The target is Immunity protein 10 from Streptomyces, or possibly one domain of it.

Target sequence: MSNAVNRPEWLVRVVAVQENVPDSCFIVGIAEDEYGEGRYLTLQSGLEEPGEQERRLGLDSYCVVNETGGVHYGGIESVALSADQISFRFTSEAVGALSLPDQEMTLDIAPGSDVQNLRDGLRRVLTYGNPDKFPAELHI

Starting binder sequence: MEIGLPFSKKAMIKLVKNMIKNLKEDGEKYAVQFNIKRIKNEKGETVYILPKKDHYPVEEVIEKLEEELKELEK

Here is the predicted structure of the unmutated complex.
């Protein structure tokens, strides 16, 4: 039973950070199940700065995908990461696009997870492209 | 070896079905296309990953996802 004000919604059991050169994308993922059969959140970016067409089309930031099949560019207002917990605040638009129950999400991170790799990955992916879509608060 | 966030076949089928449903309901003209890839994890198991690609007309993205779904469900 949790004594915290913000209860964790699910447990991060998988941390994935990958630079995929053949597909020209960088991926940061967290998931409760090692085979994607539960809840998860992926953040993806390009490997090079967005071009003019990408900026015009709004493809100029990280892209968020979750288990509901939602796909949203940007939409994270804040992230806080500690050794055992990660918290997000999403824009209302992202909540709609990703079918989230709340603008705030707090998750425990399973012991033994590669939190340093997650930290480095988040710093990279969340600051990709259009500064207007970067989180206003990064406590990583 | 890092492979991105992996998905079982069951998980990928569920995700693709959700994406198709959302795209048909959203009314957007363009959507991001993903390249579904089959790979081997560290245990030698076949898993799937979902790297992002470019934006395409939504009808093309739906058609591609429906083709992928048929392959996954074979």
């Amino acid at each position: 039973m949790s004594n915290a004000v913000n209860r964790p919604e699910w447990l991060v059991r998988v941390v994935a950070v990958q630079e995929n050169v053949p597909d020209s994308c960088f991926i940061v993922g967290i998931a409760e199940d090692e085979y994607g059969e539960g809840r998860y959140l992926t953040l993806q970016s390009g490997l090079e700065e967005p071009g003019e067409q990408e900026r015009r089309l709004g493809l100029d930031s990280y892209c968020v995908v979750n288990e509901t099949g939602g796909v949203h560019y940007g939409g994270i207002e804040s992230v806080a990461l500690s050794a055992d917990q990660i918290s997000f605040r999403f824009t209302s638009e992202a909540v709609g696009a990703l079918s989230l129950p709340d603008q705030e999400m707090t998750l425990d991170i399973a012991p033994g997870s590669d939190v340093q790799n997650l930290r480095d990955g988040l710093r990279r992916v969340l600051t990709y492209g259009n500064p207007d879509k970067f989180p206003a608060e990064l406590h990583i | 070896m890092e492979i991105g966030l992996p998905f079982s076949k069951k998980a990928m089928i569920k995700l693709v079905k959700n994406m198709i449903k959302n795209l048909k309901e959203d009314g957007e003209k363009y959507a991001v296309q993903f390249n579904i890839k089959r790979i081997k994890n560290e245990k030698g198991e076949t898993v799937y990953i979902l790297p992002k690609k470019d934006h395409y007309p939504v009808e093309e993205v739906i058609e591609k996802l429906e083709e992928e779904l048929k392959e996954l469900e074979k």

All structures and effects here are computed by a structural model, so they are plausible but have not been checked by experiment.

Step 1 mutates the binder with p.Pro6Gln + p.Phe7Leu + p.Ile49Ser and comes out far behind the starting design in the prediction. Binder Pro6 and Ile49 only graze the target, whereas Phe7 rests against target Gly36 and Tyr40. Losing that ring may matter, but the variant cannot be docked reliably, so its contacts are unknown.

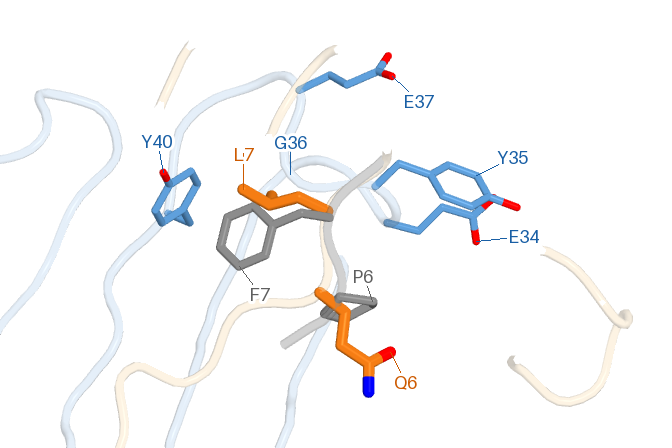
p.Pro6Gln + p.Phe7Leu overlaid on the earlier pose near target Tyr35, Gly36 and Tyr40, with old side chains gray, new ones orange and target residues blue. The close-ups each come from a single predicted structure, whose polar contacts are dashed; the text counts only contacts that most of the models share.

Step 2, p.Leu5Ile + p.Ala11Lys + p.Asn35Gly, is strongly disfavored by the calculation, and its placement is uncertain. Binder Leu5 normally nestles among target Ala16, Ala31, Tyr40 and Thr42, where an isoleucine may fit differently. Lysine could crowd the binder's contact with target Gly36 and Glu37, and glycine removes the side chain that hydrogen-bonds to target Asp23.

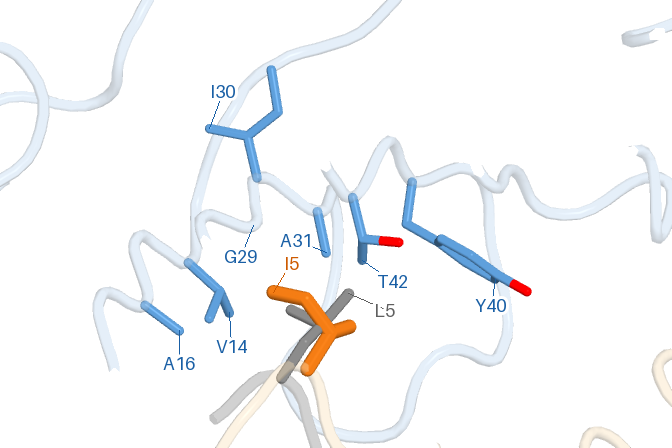
p.Leu5Ile beside target Ala16, Ala31, Tyr40 and Thr42.

In step 3, p.Leu15Ile + p.Asn22Asp + p.Glu45Gly falls well behind in the prediction, with no dependable binding mode. Binder Asn22 hydrogen-bonds to the backbone of target Thr68 and Gly69, and aspartate lacks its donor group. Glycine gives up the side chain bonded to target Tyr35, while isoleucine reshapes the residue facing target Tyr40.

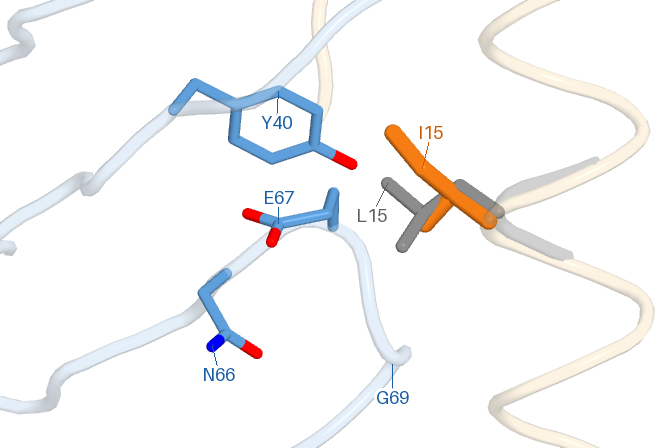
p.Leu15Ile overlaid on the earlier pose near target Tyr40 and Gly69.

The calculation heavily disfavors step 4, p.Leu15Tyr + p.Asn35Arg + p.Pro51Thr. On the binder, Tyr15 adds a contact with target Val65, Arg35 forms a salt bridge to target Asp23, and Thr51 hydrogen-bonds to that aspartate while reaching target Asn20, Cys25 and Ile27. Binder Leu50 loses its backbone bond to target Gln44, but the contacts do not really explain so large a drop.

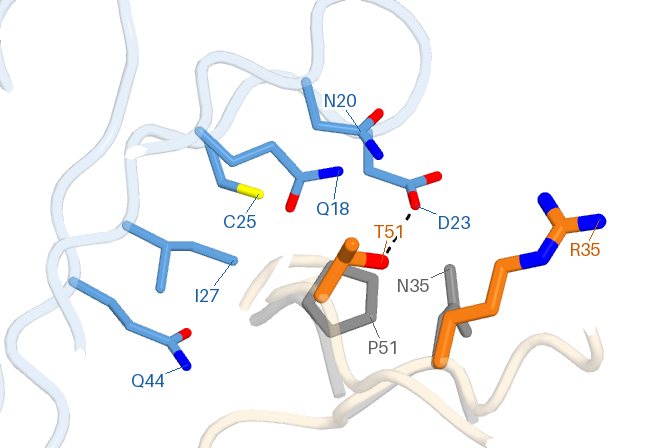
p.Pro51Thr + p.Asn35Arg around target Asn20, Asp23, Cys25 and Ile27.

Step 5 brings p.Glu2Arg + p.Asn18Asp + p.Asn22Thr and trails badly in the prediction, without a trustworthy pose. Binder Glu2 is peripheral, but both asparagines anchor the first helix to the target backbone at Glu67 to Gly69. Aspartate would put a negative charge near target Glu67, and threonine may be too short to keep the bonds.

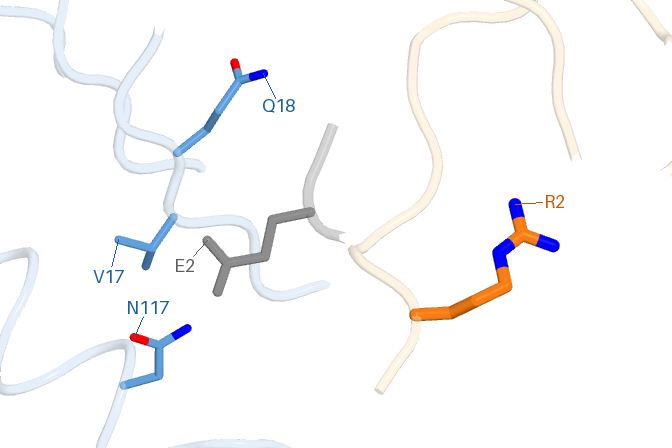
p.Glu2Arg overlaid on the earlier pose near target Val17, Gln18 and Asn117.

With p.Met19Phe + p.Asn35Asp + p.Leu50Ile, step 6 is also sharply disfavored, and the model cannot settle on a complex. A rigid ring may not fit where binder Met19 meets target Gly69, and the new aspartate would face the like-charged target Asp23.

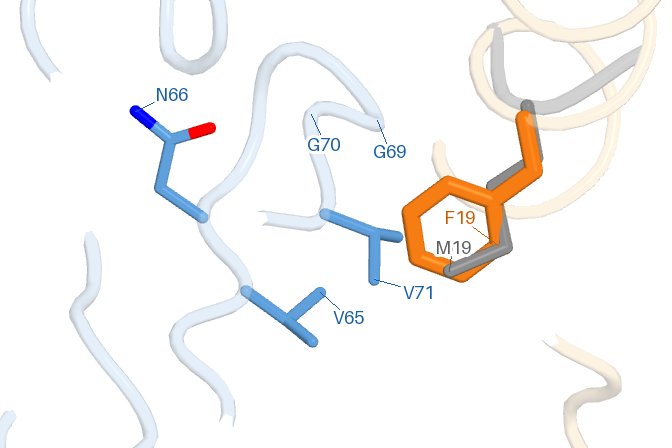
p.Met19Phe overlaid on the earlier pose near target Val65, Gly69 and Val71.

Step 7, p.Glu2Asp + p.Ala11Lys + p.Pro51Asp, ends up a long way behind in the prediction, its docking unresolved. Lysine might seem a natural partner for target Glu37, yet it may need more room than binder Ala11 leaves. Replacing binder Pro51 with aspartate again risks repulsion from target Asp23.

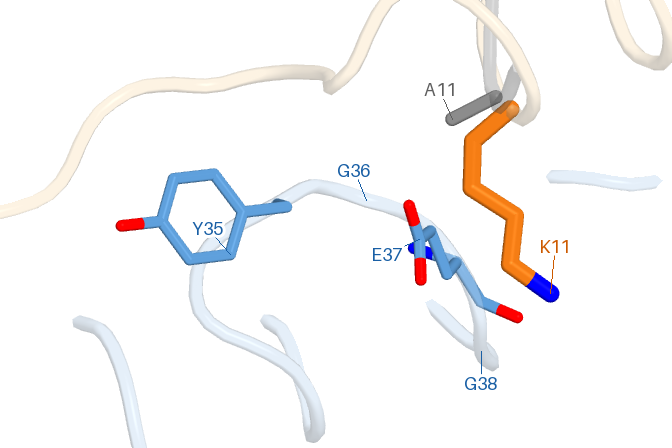
p.Ala11Lys overlaid on the earlier pose near target Gly36 and Glu37.

For step 8, p.Pro6Asp + p.Phe7Pro + p.Pro51Glu, the calculation is deeply unfavorable and finds no convincing arrangement. Proline removes the binder's ring from target Tyr40 and constrains the loop. Both new acids would sit near target acids, Glu34 and Asp23.

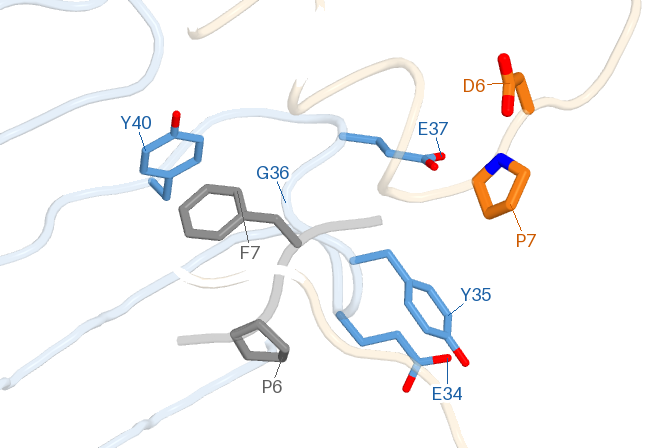
p.Phe7Pro + p.Pro6Asp overlaid on the earlier pose near target Glu34, Gly36 and Tyr40.

Step 9 combines p.Gly4Leu + p.Ala11Gln + p.Glu45Ile and lands far behind in the prediction, again without a reliable pose. Binder Gly4, which brushes target Ala16 and Gln18, and Ala11 both gain bulk. Isoleucine cannot reproduce the hydrogen bond from binder Glu45 to target Tyr35.

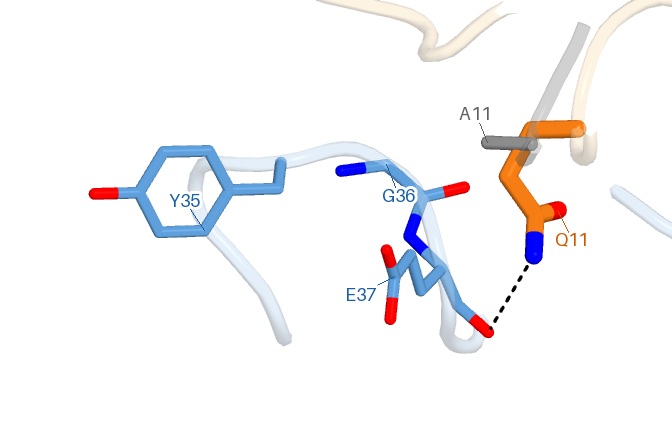
p.Ala11Gln beside target Tyr35, Gly36 and Glu37.

Step 10, p.Gly4Asn + p.Met19Arg + p.Lys52Arg, is disfavored by a wide margin. Binder Asn4 gains hydrogen bonds to target Gln18. However, binder Arg19 leaves target Gly69 for Val71, a nonpolar neighbor that may suit a charge poorly. Binder Arg52 keeps the backbone bond to target Gln44 but trades target Tyr73 for Ser45, and binder Glu45 no longer lies against target Tyr35.

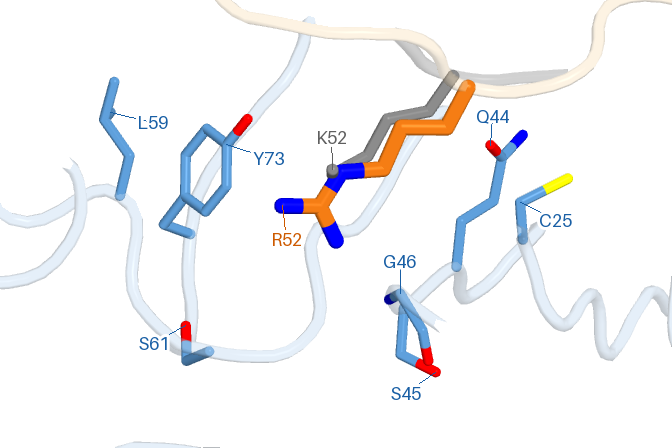
p.Lys52Arg beside target Gln44, Ser45 and Tyr73.

The prediction puts step 11, p.Ile3Leu + p.Ser8Gln + p.Lys52Ser, far behind and leaves its position in doubt. Binder Ser8 bonds to target Glu37 and pairs backbones with target Tyr35, a geometry that longer glutamine could upset. Serine is probably too short to reach target Tyr73 as binder Lys52 does, while binder Ile3 has little contact to lose.

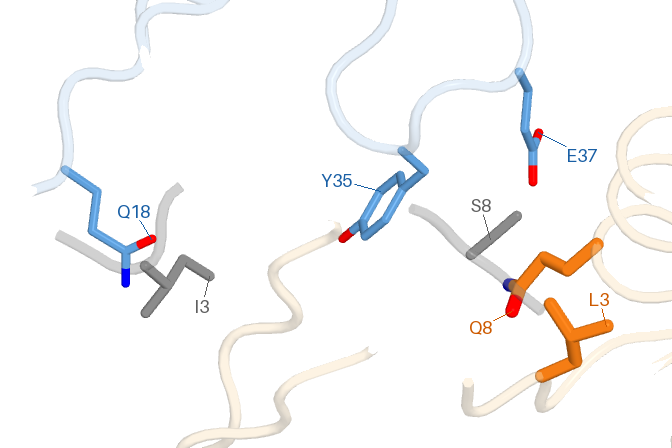
p.Ser8Gln + p.Ile3Leu overlaid on the earlier pose near target Gln18, Tyr35 and Glu37.

Step 12, p.Phe7Thr + p.Ser8Thr + p.Lys43Gly, is severely disfavored and yields no credible complex. Threonine keeps the hydroxyl of binder Ser8 but adds a branch. The binder also gives up its ring against target Tyr40 and its salt bridge to target Glu34, so several grips on one region change together.

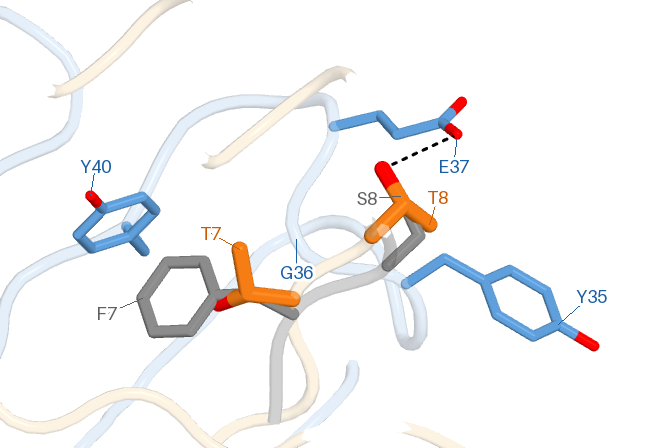
p.Phe7Thr + p.Ser8Thr beside target Tyr35, Gly36, Glu37 and Tyr40.

In step 13, p.Lys10Phe + p.Ala11Pro + p.Pro51Glu comes out well behind in the prediction. Binder Phe10 finds no lasting partner. Binder Pro11 still meets target Gly36 and Glu37, but binder Ser8 and Asn18 lose their bonds to target Glu37 and Glu67, perhaps because proline disturbs the helix. Binder Glu51 bonds to target Gln18 and Asn20 yet sits close to the negative target Asp23, which gains a salt bridge from binder Lys53.

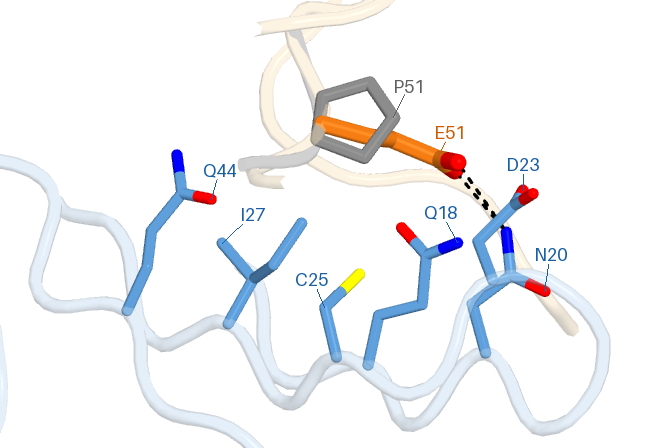
p.Pro51Glu beside target Gln18, Asn20, Asp23 and Cys25.

Step 14, p.Leu5Met + p.Phe34Ser + p.Pro51Ala, is strongly disfavored. Binder Met5 keeps the leucine's contacts and adds target Gly29, and binder Ala51 still touches target Asp23. The likelier cost is binder Ser34, which abandons the nonpolar target Val65 and Val71. Binder Leu50 also loses its bond to target Gln44, and binder His55 shifts from target Tyr73 toward Glu54.

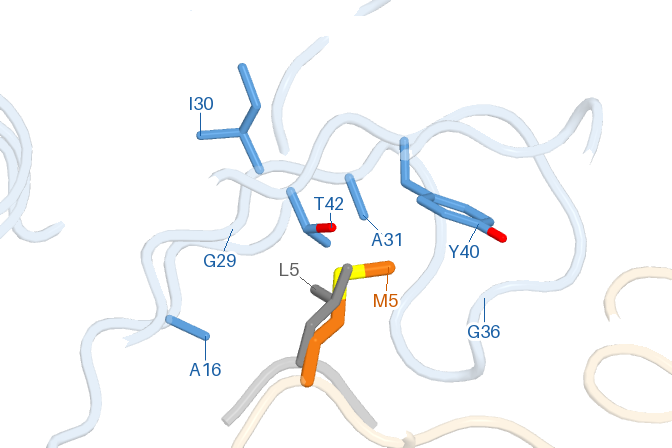
p.Leu5Met beside target Ala16, Gly29, Ala31, Tyr40 and Thr42.

With p.Glu2Arg + p.Leu5Ala + p.Phe34Leu, step 15 drops far behind in the prediction and cannot be placed with certainty. Two hydrophobic binder side chains shrink at once, plausibly leaving gaps by target Ala31 and Val71. The starting design is still the running best.

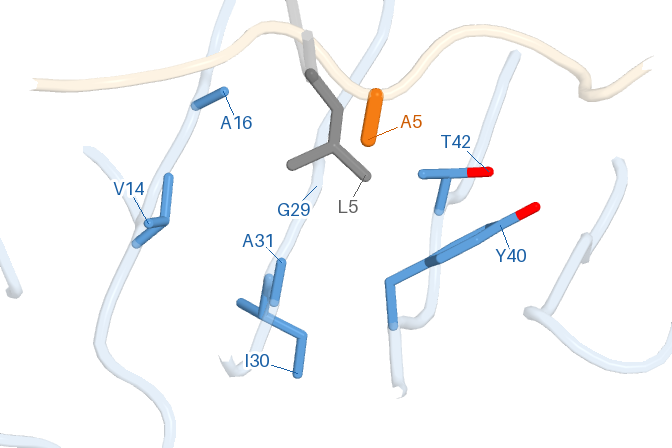
p.Leu5Ala beside target Ala16, Ala31, Tyr40 and Thr42.

Step 16, p.Pro6Gln + p.Met19Leu + p.Lys52Pro, comes out ahead in the prediction, and all three mutations carry forward as the running best. Binder Gln6 leans on target Tyr35, Leu19 keeps the contact with target Gly69, and Pro52 sits against target Cys25 and Gln44, leaving Tyr73. Binder Gly4 gains a backbone bond to target Gln18.

Meanwhile, binder Leu50 and Pro52 make no backbone bonds to target Gln44, binder Asn35 releases target Asp23, and binder Phe34 leaves target Val65. Closer fit or a stiffer strand may compensate, though no single mutation can be credited. Since p.Pro6Gln also appears in step 1, its companions evidently matter.

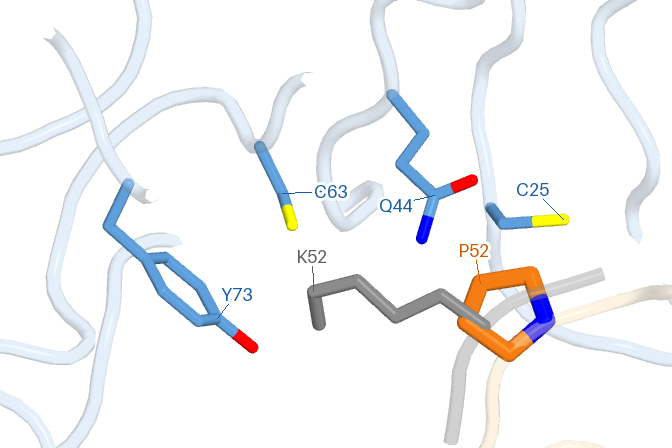
p.Lys52Pro beside target Cys25, Gln44 and Tyr73.

Step 17 adds p.Ile3Val + p.Pro51Ile + p.Tyr56Leu, is favored by the calculation, and becomes the running best. Binder Val3 settles against target Gln18 and Asn20, where isoleucine hardly reached. Binder Ile51 keeps the contact with target Asp23 without adding charge, and binder residue 56 has no stable target contact before or after. Binder His55 gains a hydrogen bond to target Glu54 but stops lying against target Tyr73. The Gly4 bond disappears, and binder Leu5 leaves target Ala16. Which change drives the gain is unclear.

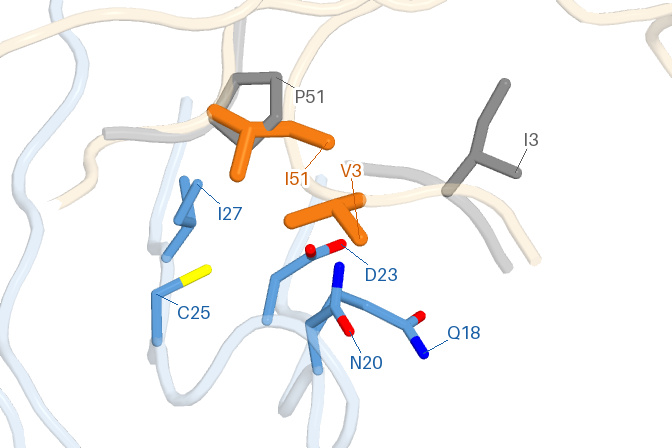
p.Pro51Ile + p.Ile3Val beside target Gln18, Asn20 and Asp23.

Step 18, p.Gln6Pro + p.Asn18Tyr + p.Ile51Pro, falls far behind the running best in the prediction, with no secure pose. It restores two starting prolines, one at a now marginal contact and one by target Asp23. Bulky tyrosine is unlikely to keep the bond from binder Asn18 to the backbone of target Glu67, making it a plausible but unproven culprit.

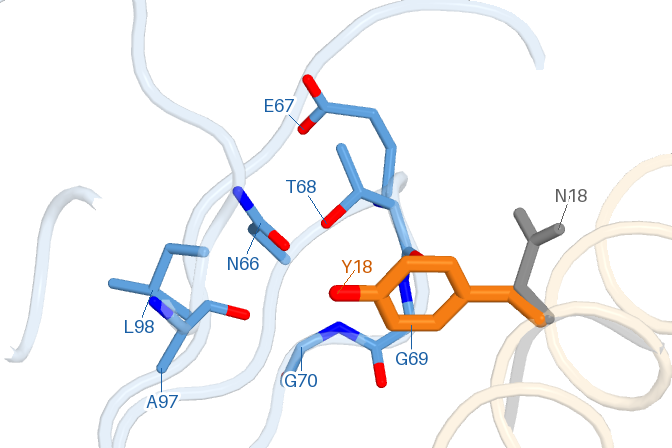
p.Asn18Tyr overlaid on the earlier pose near target Glu67, Thr68 and Gly69.

The overall best is the step 17 design, carrying p.Ile3Val + p.Pro6Gln + p.Met19Leu + p.Pro51Ile + p.Lys52Pro + p.Tyr56Leu. It comes out far ahead of the start in the prediction, with a confidently modelled interface.

Final binder sequence: MEVGLQFSKKAMIKLVKNLIKNLKEDGEKYAVQFNIKRIKNEKGETVYILIPKDHLPVEEVIEKLEEELKELEK

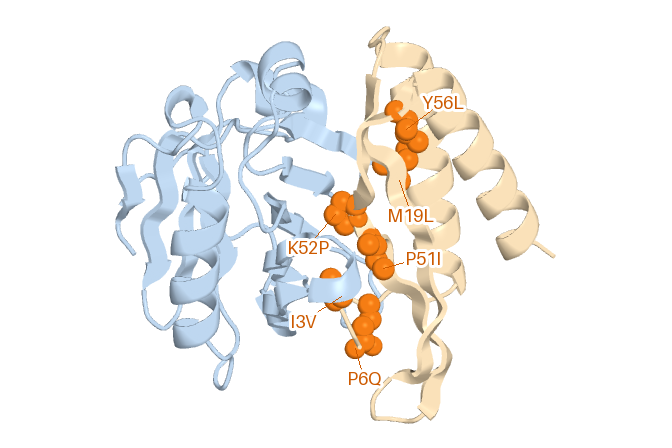
The final complex, with the target pale blue, the binder pale orange and side chains that differ from the start as orange spheres.

Because every step changes several residues, these preferences are inferences. The predictions favor keeping the binder's hydrophobic anchors: Leu5 by target Ala31 and Tyr40, Phe7 by target Gly36 and Tyr40, and Phe34 on target Val71. They favor small Ser8 and Ala11 against the target's Tyr35 to Glu37 loop, with binder Lys43 and Glu45 holding target Glu34 and Tyr35. Along target Glu67 to Gly69, they favor the amides of binder Asn18 and Asn22, with an aliphatic Leu19 between them.

The best design also sets nonpolar binder Val3, Ile51 and Pro52 against target Gln18, Asn20, Asp23, Cys25 and Gln44. Binder Lys53 pairs with target Asp23, and binder His55 bonds to target Glu54 and Tyr73. The calculations argue against acids facing target Asp23, bulk at binder position 11, and shrinking the hydrophobic anchors. Extra hydrogen bonds alone do not ensure better predicted binding.